The target was a phage tail assembly chaperone protein, TAC, from Paenibacillus.

Target sequence, possibly a single domain: MEIKLKVEGKDTTFTQGFISGLMFRRTLEIQKKFDGKIDETTLDAMVDYVVDLFDKQFNRDTFYRGVDARVLLPTITNCINEVVNGASDAVGTDPDAPNV

Starting nanobody, numbered sequentially along the chain like the target: EVQLLESGGGLVQPGGSLRLSCAASGRTRSTNAMGWFRQAPGKGREFVATILVILGITYYGDSVKGRFTISRDNSKNTAYLQMNSLRAEDTAVYYCAAGPPNPPPQDEPEGYAYWGQGTQVTVSS

Every structure and every verdict on binding here came from a computed model of the interface, not from a measurement.

## Variant 1: positions 52 and 101

With L to F at position 52 and P to R at position 101, the nanobody's predicted interface was worse than that of the starting design, our first baseline. In CDR2, L52 had rested against the target's L73, P74 and T77, whereas F52 kept only P74. In CDR3, R101 lost the backbone hydrogen bond that proline had made to the target's N78. Either loss could have mattered, and neither mutation was kept.

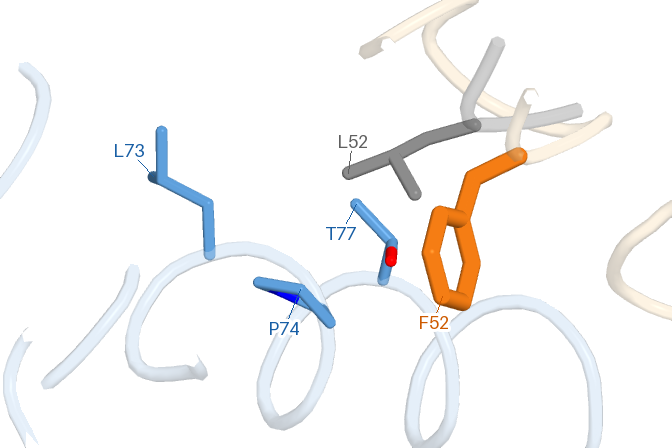
L to F at position 52 beside the target's L73, P74 and T77, with the old side chain gray, the new one orange and target residues blue. The close-ups each come from a single predicted structure, whose polar contacts are dashed; only those that persist from model to model count as bonds in the text.

## Variant 2: positions 54 and 104

Following I to V at position 54 and P to G at position 104, the target was predicted to be bound better than by the baseline. V54 in CDR2 still met the target's I80 and N81, added T77, and traded packing on Q31 for a backbone hydrogen bond to it. The binder's L55 also reached the target's I80, while G104 only grazed the surface. The smaller side chain may have let CDR2 settle closer, though the credit could not be divided. This became the baseline.

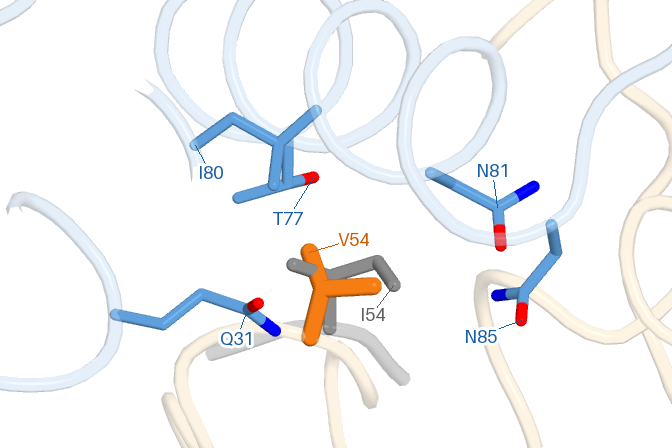
I to V at position 54, with the target's Q31, T77, I80 and N81.

## Variant 3: positions 27, 54 and 100

Upon R to Q at position 27, V to Y at position 54 and P to M at position 100, modeling suggested that the binder lost much of its affinity. Y54 reached the target's V84 and hydrogen-bonded to N81, but gave up T77 and the bond to Q31. Positions 27 and 100 had little contact before or after. The binder's R29 and P101 lost their backbone bonds to the target's N81 and N78, so the ring may have displaced nearby loops. The baseline stood.

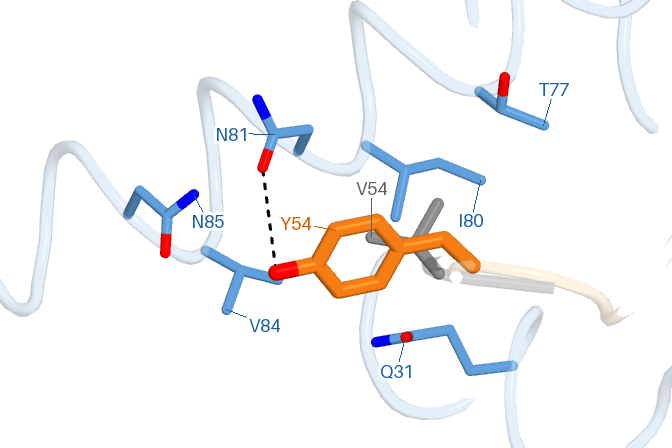
V to Y at position 54, with the target's Q31, T77, I80, N81 and V84.

## Variant 4: positions 29, 52 and 104

For R to L at position 29, L to W at position 52 and G to K at position 104, the model expected binding to fall sharply. R29 in CDR1 had made a salt bridge to the target's E82 and a backbone hydrogen bond to N81; leucine kept only packing on N85. W52 retained leucine's partners and hydrogen-bonded to the target's T77, but the binder's V54 and L55 lost that residue, perhaps through crowding. K104 remained marginal, and the variant was dropped.

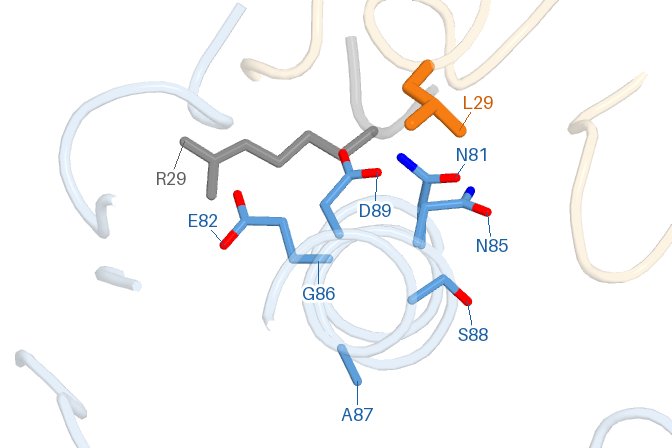
R to L at position 29, with the target's N81, E82 and N85.

## Variant 5: positions 30, 57 and 59

After S to D at position 30, I to M at position 57 and Y to W at position 59, the predicted affinity was much lower. I57 had touched the target's F34, and methionine extended to I38, M46 and L73. W59 also leaned on L73, while D30 found no partner. The binder's P101 lost its bond to the target's N78, but the contacts hardly explained so large a drop. Nothing was retained.

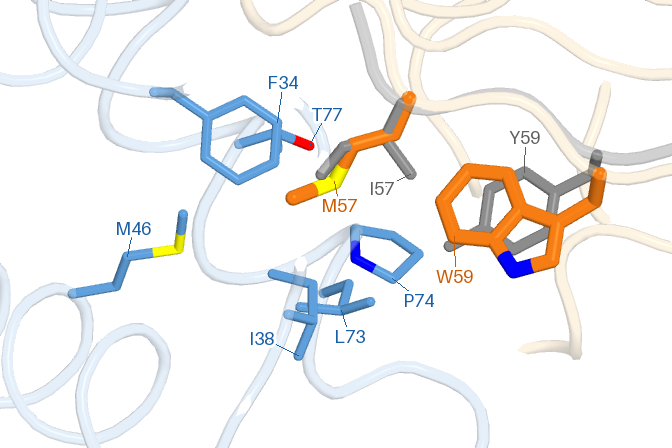
I to M at position 57 and Y to W at position 59, with the target's F34, I38, M46 and L73.

## Variant 6: positions 29, 103 and 114

When the binder underwent R to L at position 29, P to W at position 103 and Y to W at position 114, its complex was predicted to form less readily. L29 again lacked arginine's polar links to the target's N81 and E82. P103 had lain against the target's P74, T75 and N78, but tryptophan made no lasting contact, possibly being too large for that spot. Position 114 stayed out of the interface, and the baseline was unchanged.

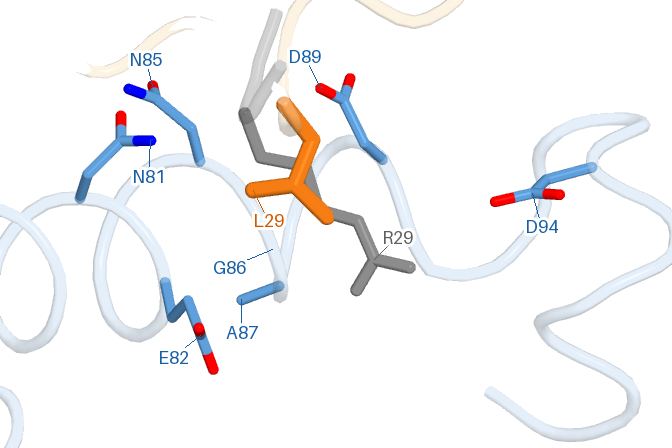
R to L at position 29, near the target's N81, E82, N85 and D89.

## Variant 7: positions 29, 32 and 52

With R to Y at position 29, N to A at position 32 and L to S at position 52, the modeled interface was far worse than the baseline's. The binder shifted on the target. Y29 swapped arginine's contacts for packing on the target's D89, and A32 touched N78 as well as N81. S52 kept only the target's T77, probably being too small and polar to cover L73 and P74. The variant was set aside.

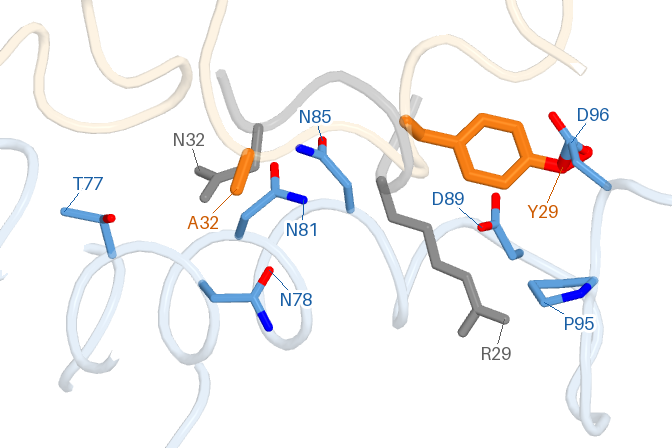
R to Y at position 29 and N to A at position 32, with the target's N78, N81, N85 and D89.

## Variant 8: positions 29, 52 and 105

Following R to Q at position 29, L to F at position 52 and P to D at position 105, the target was predicted to be bound far more weakly. The model could not place this binder reliably, so its new contacts were unknown. The mutations removed the charge that had paired with the target's E82, the leucine on L73, P74 and T77, and the proline on V71. Disturbing all three loops may have been too much, and the baseline remained.

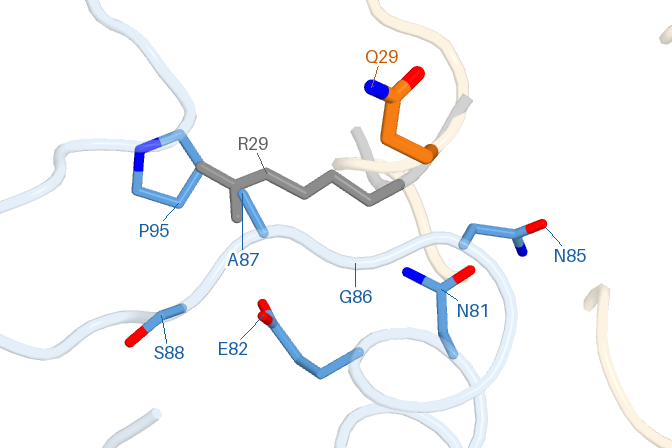
R to Q at position 29, with the variant laid onto the earlier design's pose beside the target's N81, E82 and N85.

## Variant 9: positions 30, 103 and 106

Upon S to R at position 30, P to D at position 103 and Q to P at position 106, modeling suggested that the binder gained affinity. The mutated sites explained little: R30 merely brushed the target's N81, D103 lost proline's contacts, and P106 sat on the target's P74 as glutamine had. However, the binder's N32 gained hydrogen bonds to the target's T77 and the backbone of P74, and proline may have stiffened CDR3. All three mutations entered the baseline.

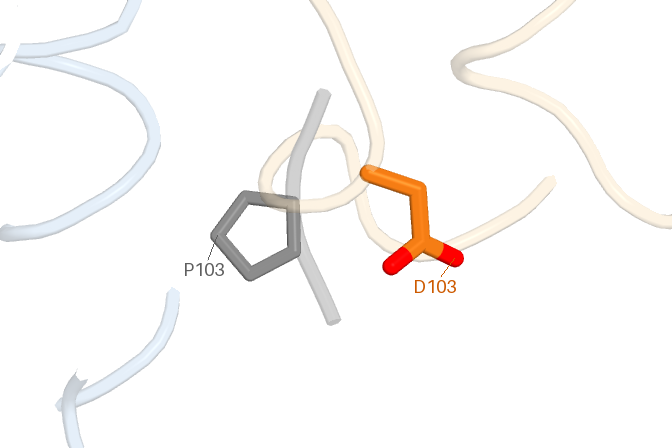
P to D at position 103, with the old binder laid onto the new pose and no target residue close enough to draw.

## Variant 10: positions 30, 55 and 105

For R to Q at position 30, L to Q at position 55 and P to W at position 105, the model expected binding to fall steeply. No dependable placement emerged. L55 had nestled among the target's Q31, F34, M46, T77 and I80, a largely hydrophobic patch where a polar amide would probably be costly to bury. P105 had rested on the target's R70 and R30 had been peripheral, but neither could be cleared of blame. None was carried forward.

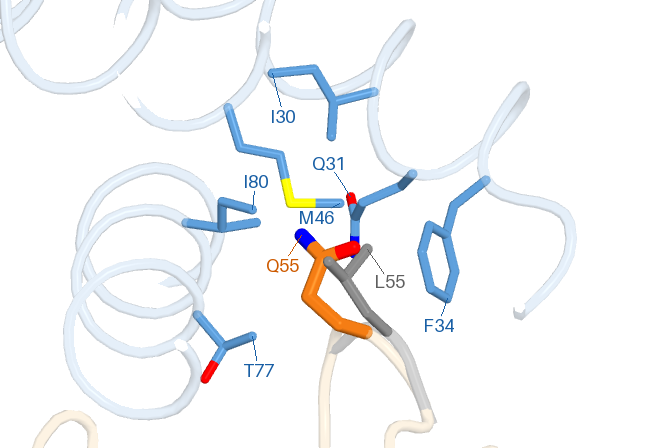
L to Q at position 55, with the variant laid onto the earlier design's pose among the target's Q31, F34, M46, T77 and I80.

## Variant 11: positions 30, 57 and 104

After R to A at position 30, I to M at position 57 and G to L at position 104, the computed affinity was lower. A30 made a backbone hydrogen bond to the target's D89, M57 added I38 and T77 to isoleucine's F34 and L73, and L104 only skimmed V71. Those gains may have been outweighed elsewhere: the binder's E108 lost its salt bridge to the target's R70, R29 its bond to N81, and L52 its contact with L73. The baseline held.

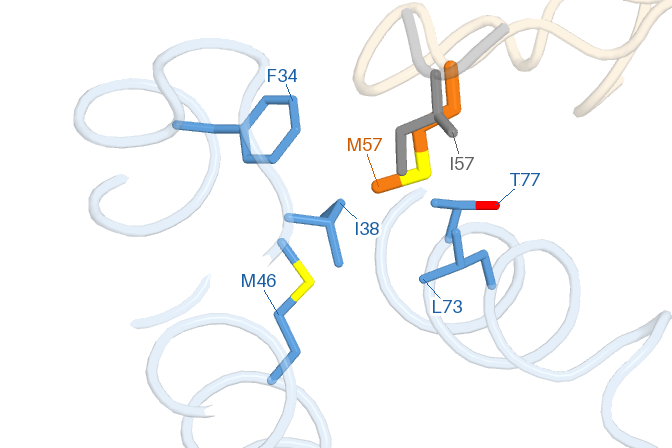
I to M at position 57, with the target's F34, I38, L73 and T77.

## Variant 12: positions 31 and 55

When the binder underwent T to I at position 31 and L to Y at position 55, its complex was predicted to form much less readily. I31 gained a backbone hydrogen bond to the target's N81, and Y55 kept leucine's partners while bonding to the backbone of the target's I30. Yet the binder's N32 exchanged its bonds to the target's P74 and T77 for one to N78. Tyrosine may have fitted the patch poorly, though the contacts left the drop largely unexplained. Both mutations were discarded.

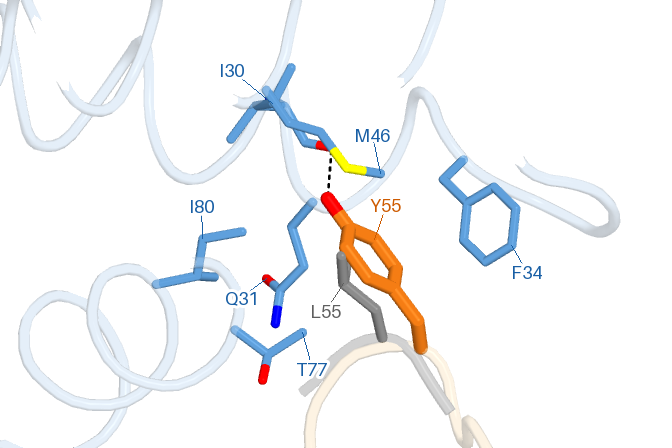
L to Y at position 55, with the target's I30, Q31, F34, M46, T77 and I80.

## Variant 13: positions 53, 103 and 111

With V to L at position 53, D to V at position 103 and G to A at position 111, the predicted interface was better than the baseline's. Where aspartate had found no partner, V103 fitted against the target's V71, P74, T75 and N78. A compact nonpolar side chain plausibly suited that uncharged surface. Positions 53 and 111 made no steady contact before or after, but could have helped by shaping their loops. This became the baseline.

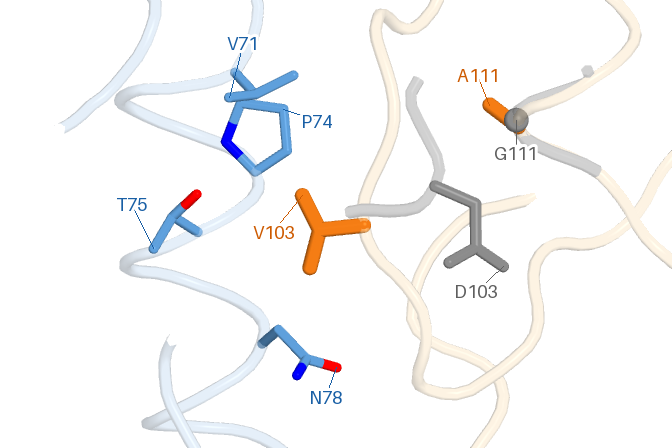
D to V at position 103 and G to A at position 111, with the target's V71, P74, T75 and N78.

## Variant 14: positions 27, 31 and 57

Following R to H at position 27, T to V at position 31 and I to H at position 57, the target was predicted to be bound far less well. R27 had formed a salt bridge with the target's D96, which the shorter, mostly neutral histidine did not replace. H57 left the target's F34 for L73, and position 31 stayed at the fringe. Both the lost charge and the lost hydrophobic contact probably hurt, and the variant was rejected.

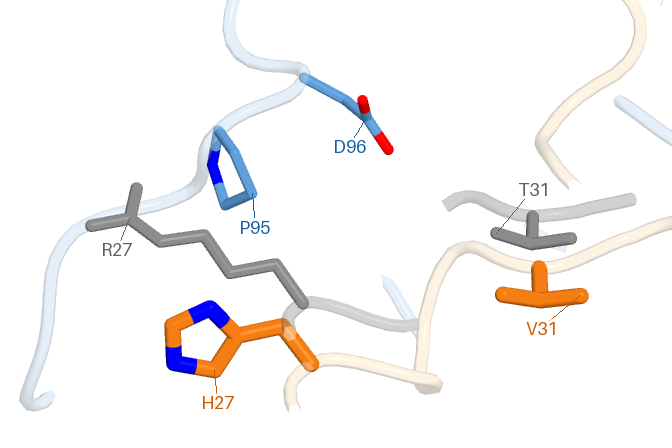
R to H at position 27 and T to V at position 31, with the target's P95 and D96.

## Variant 15: positions 28, 29 and 52

Upon T to S at position 28, R to L at position 29 and L to D at position 52, modeling suggested that the binder lost affinity. T28 and R29 had both hydrogen-bonded to the target's N99, and R29 also to N81; in the shifted pose, neither replacement held the target. D52 kept only the target's T77, and its charge probably suited L73 and P74 poorly. The baseline was retained.

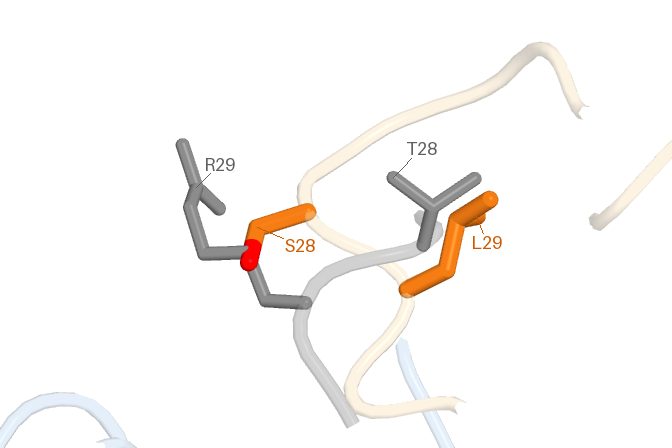
R to L at position 29 and T to S at position 28, with the old binder laid onto the new pose and no target residue close enough to draw.

## Variant 16: positions 29 and 105

For R to S at position 29 and P to F at position 105, the model expected binding to fall. S29 preserved the backbone bond to the target's N81 and gained N85 and D89, but lost N99. F105 added the target's D68 to proline's R70 and V71. The extra contacts may not have repaid the loss of arginine's reach or proline's rigidity, and neither mutation was adopted.

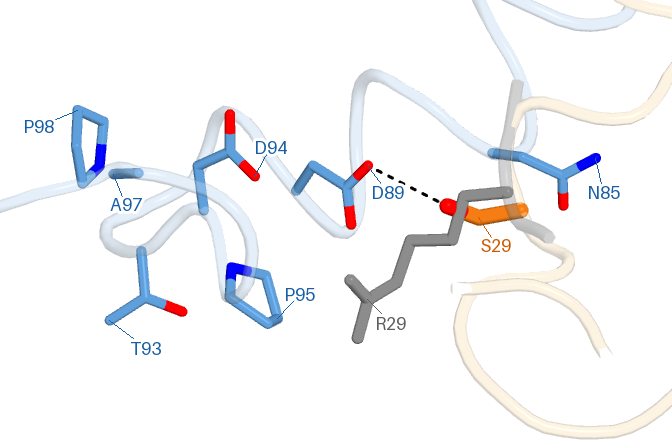
R to S at position 29, with the target's N85, D89 and P95.

## Variant 17: positions 29 and 52

After R to G at position 29 and L to G at position 52, the predicted affinity was far lower. G29 lost the bonds to the target's N81 and N99, and G52 no longer covered L73, P74 or T77. The binder's N32 and V54 gained hydrogen bonds, apparently too little to replace two whole side chains. The baseline stayed in place.

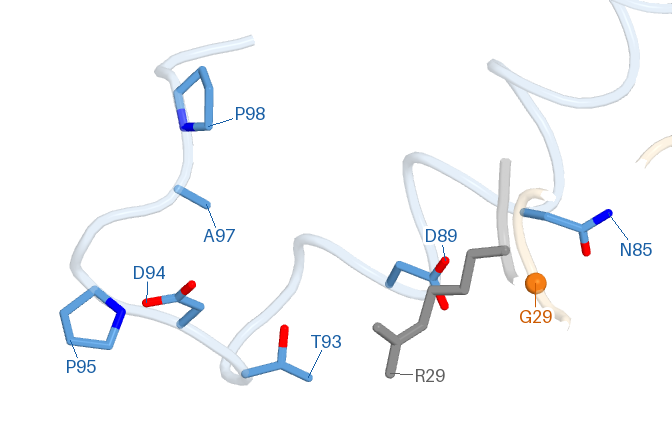
R to G at position 29, with the target's N85, D89 and P95.

## What the predictions favored

The best design was variant 13, which carried the mutations of variants 2 and 9 along with its own. It was predicted to bind far better than the starting nanobody, with a confidently modeled interface.

Final sequence: EVQLLESGGGLVQPGGSLRLSCAASGRTRRTNAMGWFRQAPGKGREFVATILLVLGITYYGDSVKGRFTISRDNSKNTAYLQMNSLRAEDTAVYYCAAGPPNVGPPDEPEAYAYWGQGTQVTVSS

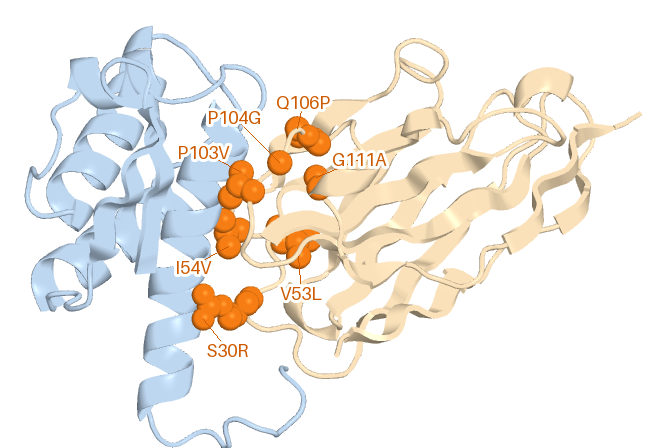
The whole final complex, with the target pale blue, the binder pale orange and side chains that differ from the start as orange spheres.

Mutations always came in groups, so each preference was an inference. At the center, the predictions favored modest aliphatic side chains in CDR2: L52 on the target's L73, P74 and T77; V54 on T77, I80 and N81; L55 on Q31, F34, T77 and I80; and I57 on F34.

In CDR1, they favored long, positive side chains, with R27 pairing with the target's D96 and R29 bonding to N81 and N99, beside a small polar T28. In CDR3, they favored compact V103, P105 and P106 over the target's surface from R70 to N78, glycine at position 104, and an acidic E108 opposite the target's R70.

The changes to avoid were aromatic or polar substitutions at the CDR2 contact positions, shrinking L52, lengthening I57, and replacing R29 or P105, since every variant that included one was predicted to bind worse, even when it added contacts.